User: The target is a DUF7683 domain-containing protein from Vibrionaceae.

Target sequence: MFELEFFDKETEELLEERTLSALTNEDVYRIFGFHLEGNCADVDFEQLKQIESIVGGSFNREGRDVFICEVQG

Starting antibody Fv: VH: QVQLVQSGAEVKKPGSSVKVSCKASGGKFRLYSSHWVRQAPGQGLEYLGYIKLFALVTNYNEKFKGRVTITADKSTSTAYMELSSLRSEDTAVYYCARRDQRVGGDNSEYWGQGTMVTVSS VL: DVVMTQSPLSLPVTLGQPASISCRSSQSLVNSYGDTALYWFQQRPGQSPRRLIYKGSNRDSGVPDRFSGSGSGTDFTLKISRVEAEDVGVYYCMQAVQDLLTFGQGTKLEIK

Co-folded model of the target and the binder:
């Protein structure tokens, strides 16, 4: 299972955390080119758009650093 | 100022257990894996094991399997190391470290201040 | 089961002279991404370990350029071009090619 983590770029405070129940390991490999193996990875603009197309909705990334983390499902 | 702050020194009797905490200040530290290392007086560094805070995946040095348990609370960015069935040779400074293991990450690594654990009768 | 072997274990050096520390691994430290998973640490008396070099040859931020890492495969070297009084301490190599990390025995650097 995966989670998005949104941090304020200036303060590094955690601003938002979103569980991605619809995202599969195959989706992650397709989007990132690797498996997370229990780690986190940086999410760029294009990768976030691909995640949105799978899980639905829209995420505010302005002024934020975005990471995806593999969580225990 | 980025810090890993460990719990205070402990004096323990043989056969008891100790649980050392390691809290990271700063949100991004919850993204890093937490590693535990010890150093007996006058000795080198000895690796105990790790936890990945989000996946809760652990692995332990075989020497300590059955006696060491590493846990974490991602909401407080705190990792814990518990060592049971303590012996006098477990007297050491215990360090936590946070390492960036992300693919394409910034290779950050930070160490706590160390926690002295003394095991004596 | 990667064994890390350092030499020498004790290194007295004259101030201003070069120093060289060797680290040998029992197997290749090149990981599946092609990175050299070899790291060097300095531990000054009474302090926590401080990383100097990551991935074989990259200096961490704030590490003086007199420190350099080199080597490949199984043989690695940490060099200090001109030893300063502040360099006193114990130096460790460490492998991260496997999940479980291992350290060399340490090299104690002293000014003679």
């Amino acid at each position: 299972m995966f989670e998005l983590e949104f941090f304020d770029k200036e303060t590094e405070e955690l601003l938002e955390e979103r569980t991605l129940s619809a995202l599969t390991n195959e989706d992650v490999y397709r989007i990132f080119g690797f498996h997370l193996e229990g780690n986190c990875a940086d999410v760029d603009f294009e990768q976030l758009k691909q995640i949105e197309s799978i899980v639905g909705g829209s995420f505010n990334r302005e002024g934020r650093d975005v990471f995806i983390c593999e969580v225990q499902g | 100022q980025v810090q890993l702050v460990q719990s205070g020194a402990e004096v323990k009797k043989p056969g008891s257990s100790v649980k050392v905490s390691c809290k990271a200040s700063g949100g991004k530290f919850r993204l890093y894996s937490s590693h535990w290392v010890r150093q007996a007086p006058g000795q080198g560094l000895e690796y105990l094991g790790y936890i990945k805070l989000f996946a809760l995946v652990t692995n332990y040095n075989e020497k300590f399997k059955g006696r060491v348990t590493i846990t974490a609370d991602k909401s407080t960015s705190t990792a814990y190391m518990e060592l049971s069935s303590l012996r006098s040779e477990d007297t050491a400074v215990y360090y936590c470290a946070r390492r960036d293991q992300r693919v394409g990450g910034d290779n950050s690594e930070y160490w706590g201040q160390g926690t002295m654990v003394t095991v004596s009768s | 089961d990667v064994v890390m072997t350092q030499s020498p274990l004790s290194l007295p050096v004259t101030l201003g002279q070069p120093a060289s520390i060797s680290c040998r691994s029992s197997q290749s430290l090149v990981n599946s991404y092609g990175d050299t998973a070899l790291y060097w640490f300095q531990q000054r008396p009474g302090q926590s370990p401080r990383r100097l070099i990551y991935k074989g040859s990259n200096r961490d931020s704030g590490v003086p350029d007199r420190f350099s890492g080199s080597g490949s495969g199984t043989d690695f070297t940490l060099k200090i071009s001109r030893v300063e009084a502040e360099d006193v301490g114990v130096y460790y190599c460490m492998q991260a090619v496997q999940d479980l990390l291992t350290f060399g025995q340490g090299t104690k650097l002293e000014i003679k």

All structures and binding effects discussed here are computed predictions, not measurements.

What does L:Y33F in CDR-L1 do? Each chain is numbered sequentially, with H: for heavy, L: for light and no prefix for the target.

Reply: It is predicted to be neutral. The tyrosine only grazes E37, while phenylalanine, lacking the hydroxyl, rests against F34 and H35. That packing brings no clear advantage, so the starting design stays.

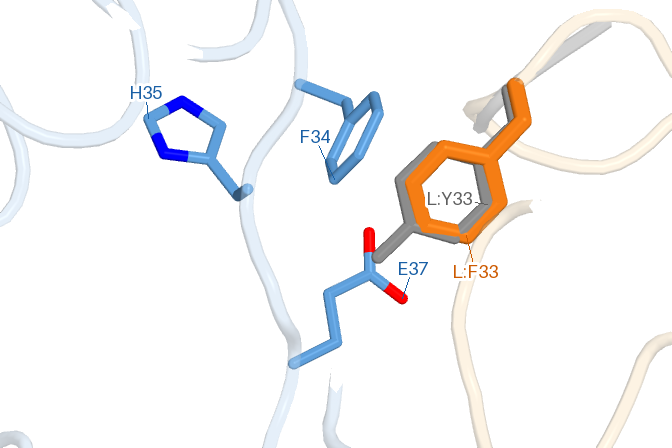
L:Y33F near F34, H35 and E37, with the old side chain in gray overlaid on the new pose, the new one in orange and target residues in blue. Here and below, any dashes link polar atoms that lie close in one sampled model; the text goes by what most predictions agree on, which may be fewer bonds.

User: What about H:G27I + H:F54M?

Reply: The pair is predicted to be harmless, but is not kept. In CDR-H1, isoleucine loses the glycine's faint contact with F7 and E12. In CDR-H2, methionine keeps the phenylalanine's packing against E5, C40 and C69 and trades V71 for F7, so one hydrophobic side chain seems to substitute for another.

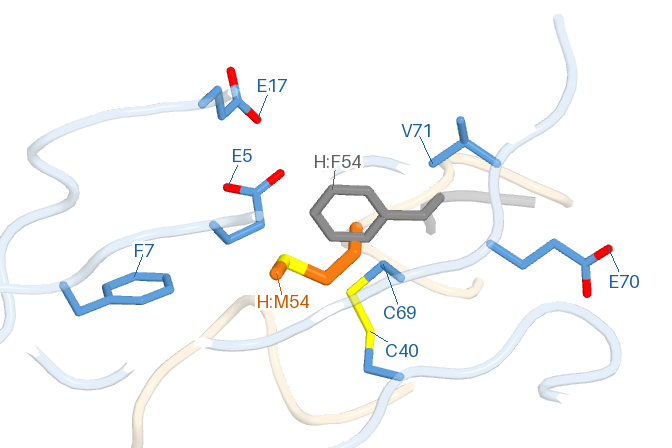
H:F54M with target E5, F7, C40, C69 and V71.

User: And H:R30P + H:L31N, both in CDR-H1?

Reply: This mutant is predicted to be neutral too, and the starting design remains. Proline gives up the arginine's salt bridges to E5 and E17 and lies against F7 and F67. Asparagine retains the leucine's contact with F67 but not C40. The proline's packing may offset the lost charge pairs.

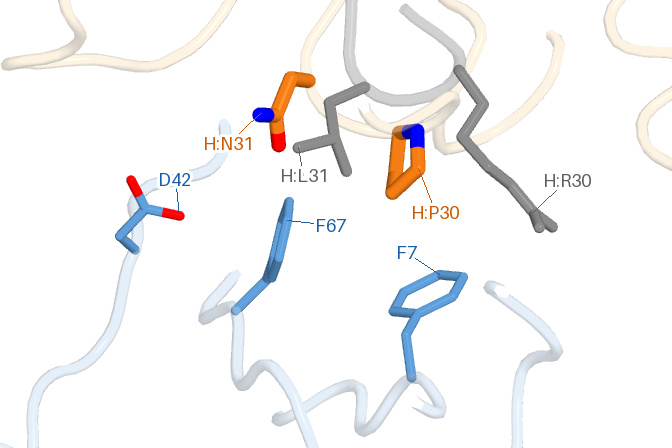
H:R30P + H:L31N near target F7, D42 and F67, with the old binder overlaid on the new pose.

User: How does H:F54H + L:G56V fare?

Reply: It is predicted to strengthen binding and becomes the best design so far. Histidine loses the phenylalanine's contacts with E5 and V71 but still sits against C40 and C69, and its polar ring adds hydrogen bonds to the backbone of G38 and E70. Neither residue at L:56, in CDR-L2, makes lasting target contact. Histidine is thus the likelier cause, though this mutant cannot separate the two.

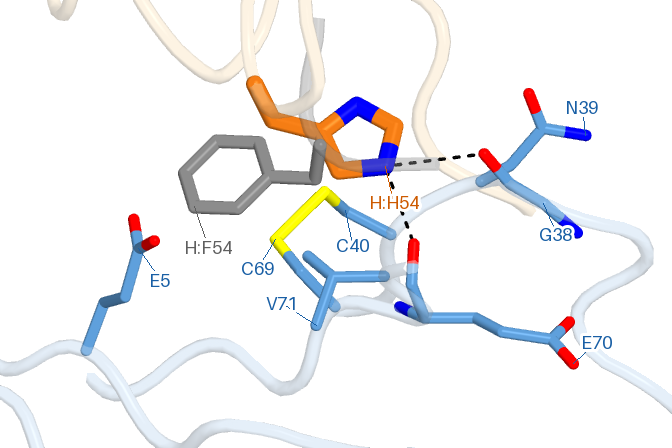
H:F54H with target G38, C40, C69 and E70.

User: What happens with H:L31R?

Reply: The mutation is predicted to be harmful, so leucine stays. Leucine leans on F67, whereas arginine finds no stable partner. H:R102 also loses its packing against C40, although L:Y33 gains a hydrogen bond to N39. A charged group probably suits this nonpolar spot poorly.

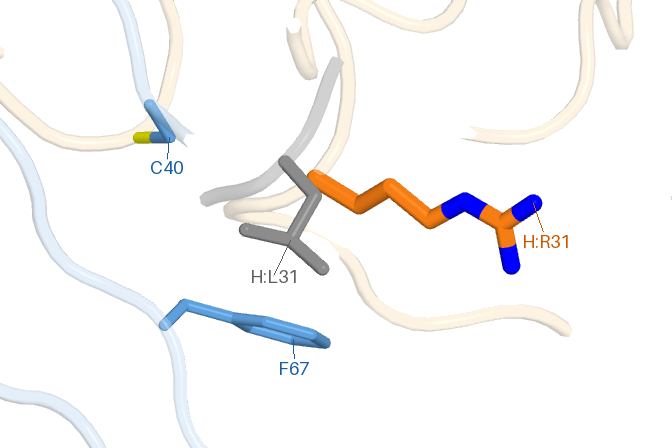
H:L31R beside target C40 and F67.

User: And L:S32I in CDR-L1?

Reply: It is predicted to weaken binding and is dropped. The serine hydroxyl donates a hydrogen bond to E37. Isoleucine can only press against that glutamate, which likely leaves the carboxylate short of a polar partner.

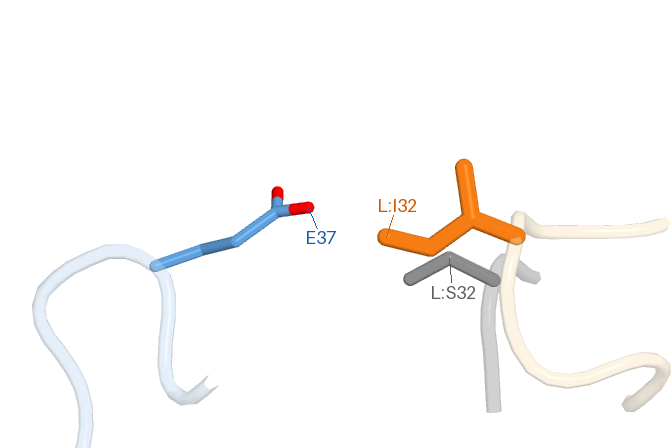
L:S32I beside target E37.

User: What does H:L31A + H:H54Y do?

Reply: This pair is predicted to be strongly deleterious and is discarded. Alanine still touches F67. Tyrosine contacts E5, C40, C69 and V71 but lacks the histidine's backbone hydrogen bonds, and H:K52 loses its bond to N39. These polar losses may explain much of the drop, though the smaller side chain at H:31 could contribute.

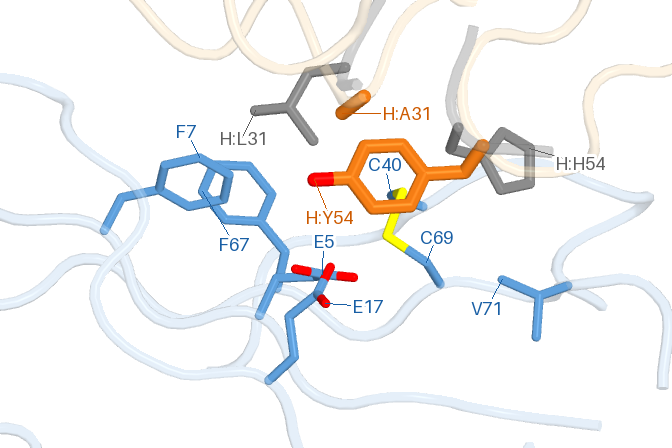
H:L31A + H:H54Y with target E5, C40, F67, C69 and V71.

User: How about H:R30K?

Reply: It is predicted to be beneficial and joins the best design so far. Here arginine forms salt bridges with E3, E5 and E17 and also lies against E5. Lysine keeps just the bridges to E5 and E17. Its positive charge still matches this acidic patch, but the contacts do not explain the gain.

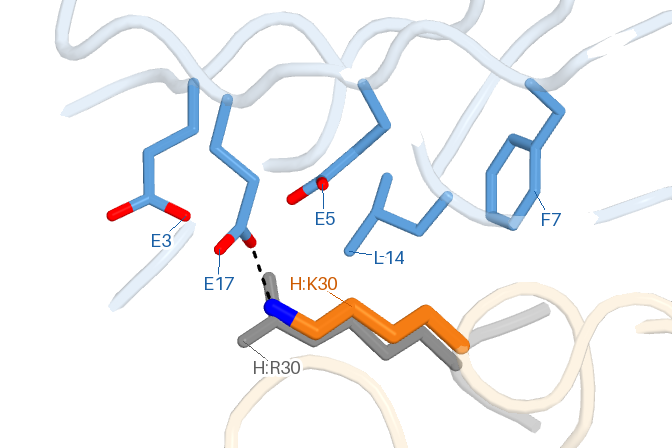
H:R30K with target E3, E5 and E17.

User: What about H:H54K + H:R102K?

Reply: Together they are predicted to weaken binding greatly, and neither is kept. Lysine at H:54 exchanges the bonds to G38 and E70 for salt bridges with E3, E5 and E17, while H:K30 loses E5, suggesting competition for one patch. In CDR-H3, lysine at H:102 touches F67 in place of the arginine's bridge to D42 and packing against C40 and A41. L:Y33 also loses hydrogen bonds to H35 and E37. Gains elsewhere, including a backbone bond from H:Q101 to C40, apparently cannot compensate.

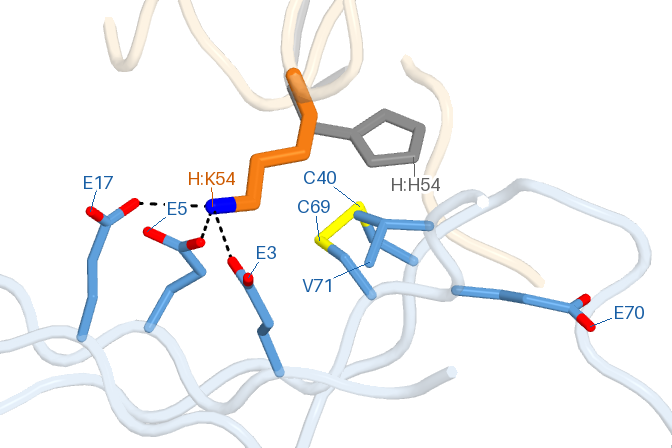
H:H54K with target E3, E5, E17, C69 and E70.

User: And H:G27Q + H:H54R?

Reply: This mutant is predicted to be harmful and is set aside. Where glycine only brushes E12, glutamine reaches L14 and bonds to its backbone. Arginine, however, turns toward E3, E5 and E17 and gives up the bonds to G38 and E70, though its backbone pairs with Q72. H:K28 loses its bridge to D65, and L:S32 its bond to E37. The new contacts seem not to repay those displaced.

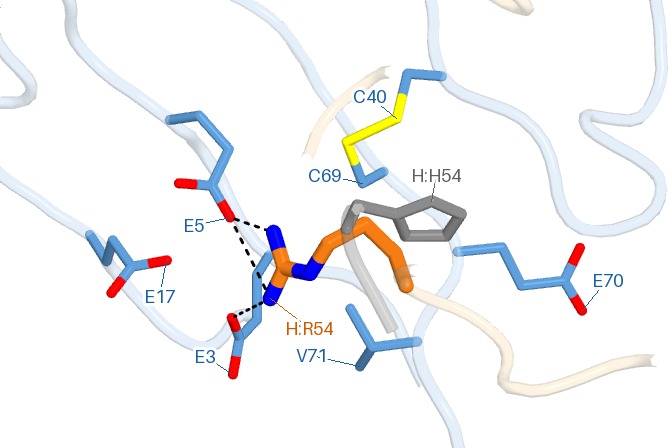
H:H54R with target E3, E5, E17, C69 and V71.

User: What does H:H54F do alone?

Reply: Restoring phenylalanine is predicted to weaken binding, so histidine stays. The nonpolar ring meets E5, F7 and C69 but cannot bond to the G38 and E70 backbone. H:K28 loses its bridge to E12 and H:K30 those to E5 and E17, while H:K74 picks up E17. With L:V56 still present, this isolates the histidine's value.

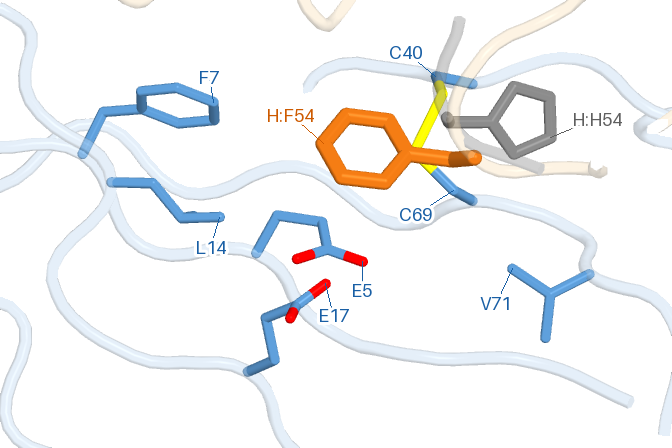
H:H54F with target E5, F7, C40 and C69.

User: And H:R102K alone?

Reply: It is predicted to be deleterious, and arginine is retained. Lysine preserves the salt bridge to D42, but its packing moves from C40 and A41 to D42 and F67, and L:Y33 loses its bond to E37. Charge alone appears insufficient, and arginine's broad, flat end may fit better.

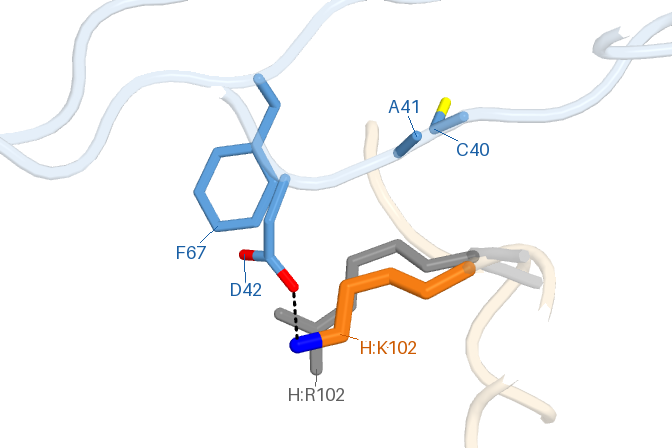
H:R102K with target C40, A41, D42 and F67.

User: How does H:L53H + H:A55S in CDR-H2 fare?

Reply: The pair is predicted to be helpful, and both enter the best design so far. Neither residue at H:53 engages the target steadily, and serine merely skims E70 and V71, where alanine skims V71. Nearby H:K52 gains a hydrogen bond to the G38 backbone, so the benefit may come through loop positioning. Neither mutation can be credited alone.

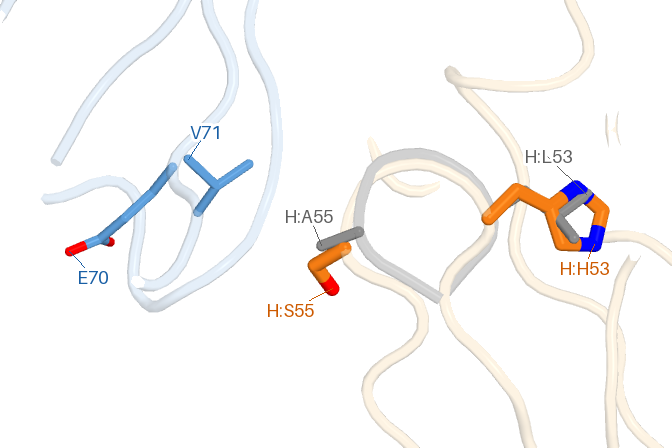
H:L53H + H:A55S near target E70 and V71.

User: What about H:K30Y?

Reply: Tyrosine is predicted to be harmful, so lysine stays. The salt bridges to E5 and E17 become hydrogen bonds, and packing shifts from L14 to E5 and F7. In this design, a neutral hydroxyl seems a poorer partner for the glutamates than a positive charge.

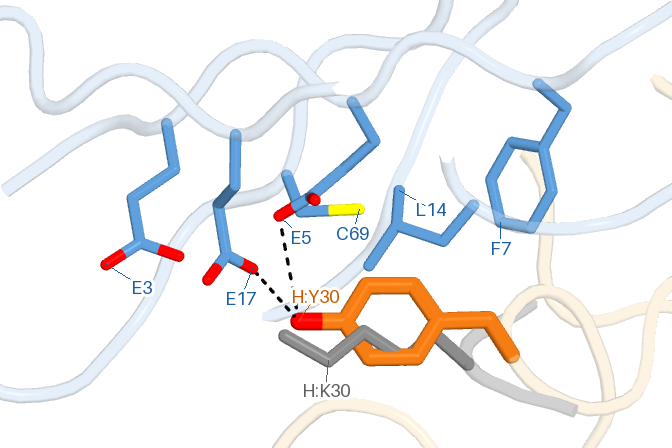
H:K30Y with target E5, F7, L14 and E17.

User: And H:S55G?

Reply: It is predicted to weaken binding and is not adopted. The serine's light touch on E70 and V71 disappears, as does the bond from H:K52 to G38. Glycine's flexibility may loosen the loop that presents that lysine.

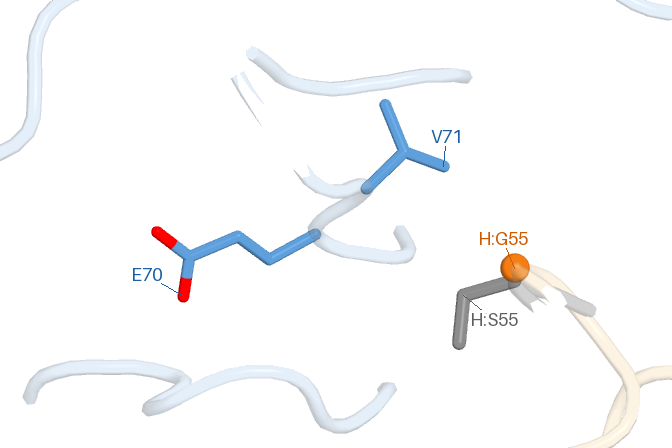
H:S55G near target E70 and V71.

User: What happens with H:K30R + H:H54F?

Reply: This return to the starting residues is predicted to be deleterious, leaving the best design so far unchanged. Arginine keeps the bridges to E5 and E17 but not the L14 contact. Phenylalanine lies against E3, E5, C69 and V71 without the histidine's backbone bonds, and H:K52 lets go of G38. The result agrees with the single mutations at both positions.

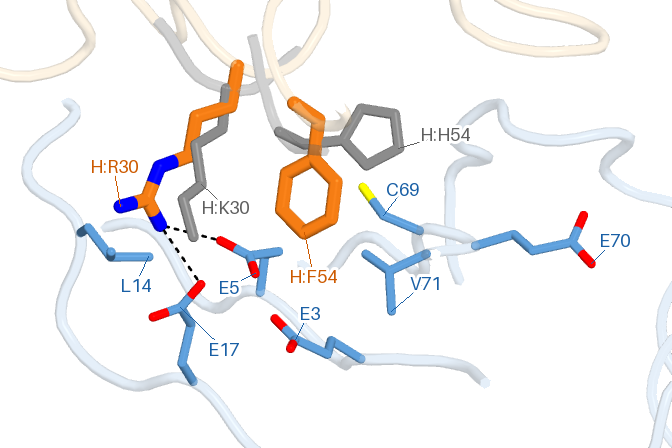
H:K30R + H:H54F with target E3, E5, E17, C69 and V71.

User: How about H:V103F + H:G104A in CDR-H3?

Reply: The mutant is predicted to be very harmful and is dropped. Like valine, phenylalanine contacts F34 and forms a backbone-to-backbone hydrogen bond with C40. Like glycine, alanine hardly reaches D42. The contacts do not explain the loss, though crowding or loop strain is possible.

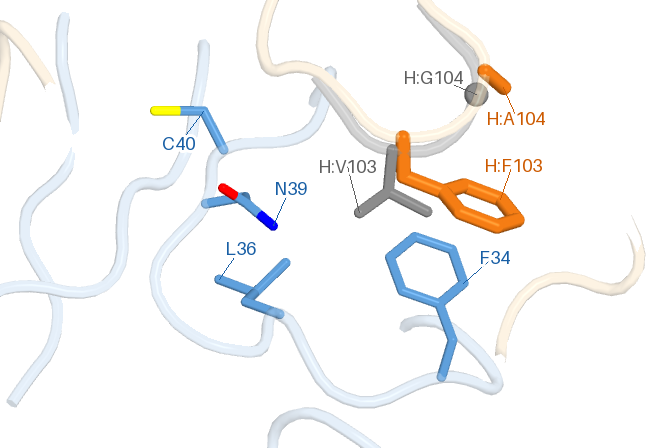
H:V103F + H:G104A with target F34, L36, N39 and C40.

User: And H:L31Y + H:V103M?

Reply: These are predicted to weaken binding sharply, and neither is carried forward. Tyrosine keeps the leucine's contact with F67 but loses C40, while methionine adds L36 and N39 to the valine's contacts. The antibody shifts on the target, and H:K28 leaves F7, E12 and F67, bonding to the K9 backbone instead. Extra bulk at either position may push CDR-H1 out of place.

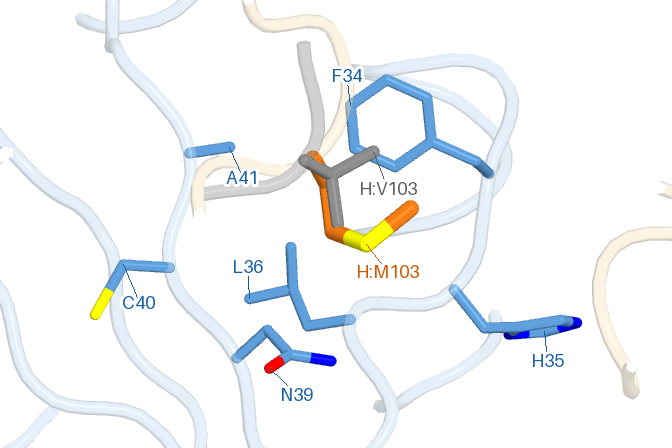
H:V103M with target F34, L36, N39 and C40.

User: Which design ranks highest overall?

Reply: The one carrying H:R30K + H:L53H + H:F54H + H:A55S + L:G56V, which is predicted to bind far better than the start, with a confidently modelled interface.

Its sequence: VH: QVQLVQSGAEVKKPGSSVKVSCKASGGKFKLYSSHWVRQAPGQGLEYLGYIKHHSLVTNYNEKFKGRVTITADKSTSTAYMELSSLRSEDTAVYYCARRDQRVGGDNSEYWGQGTMVTVSS VL: DVVMTQSPLSLPVTLGQPASISCRSSQSLVNSYGDTALYWFQQRPGQSPRRLIYKVSNRDSGVPDRFSGSGSGTDFTLKISRVEAEDVGVYYCMQAVQDLLTFGQGTKLEIK

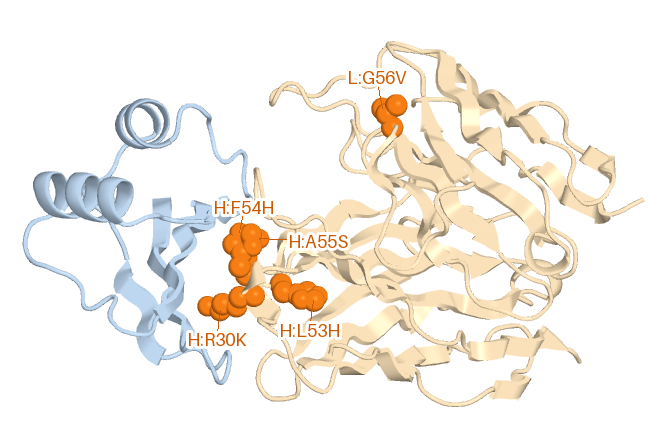
The whole final complex, with the target in pale blue, the binder in pale orange and side chains that differ from the start as orange spheres.

User: What does this target want from a binder?

Reply: The predictions favor well-placed positive charges facing its acidic residues: H:K28 at E12 and D65, H:K30 at E5 and E17, and H:R102 at D42. Lysine is preferred at H:30 and arginine at H:102, although the neutral proline-containing mutant suggests the H:30 charge is not always essential.

In CDR-H2, they favor histidine at H:54, which packs against C40 and C69 while bonding to the G38 and E70 backbone. H:K52 adds bonds to G38 and N39, perhaps supported by H:S55. Modest hydrophobic side chains suit the nonpolar spots, with H:L31 on C40 and F67 and H:V103 on F34. L:S32 and L:Y33 supply hydrogen bonds to the target loop from H35 to E37.

The predictions disfavor replacing H:H54 with larger aromatic or long basic residues, and placing arginine at H:31, tyrosine at H:30, glycine at H:55 or isoleucine at L:32. Added bulk around H:103 also looks risky, though that evidence comes only from paired mutations.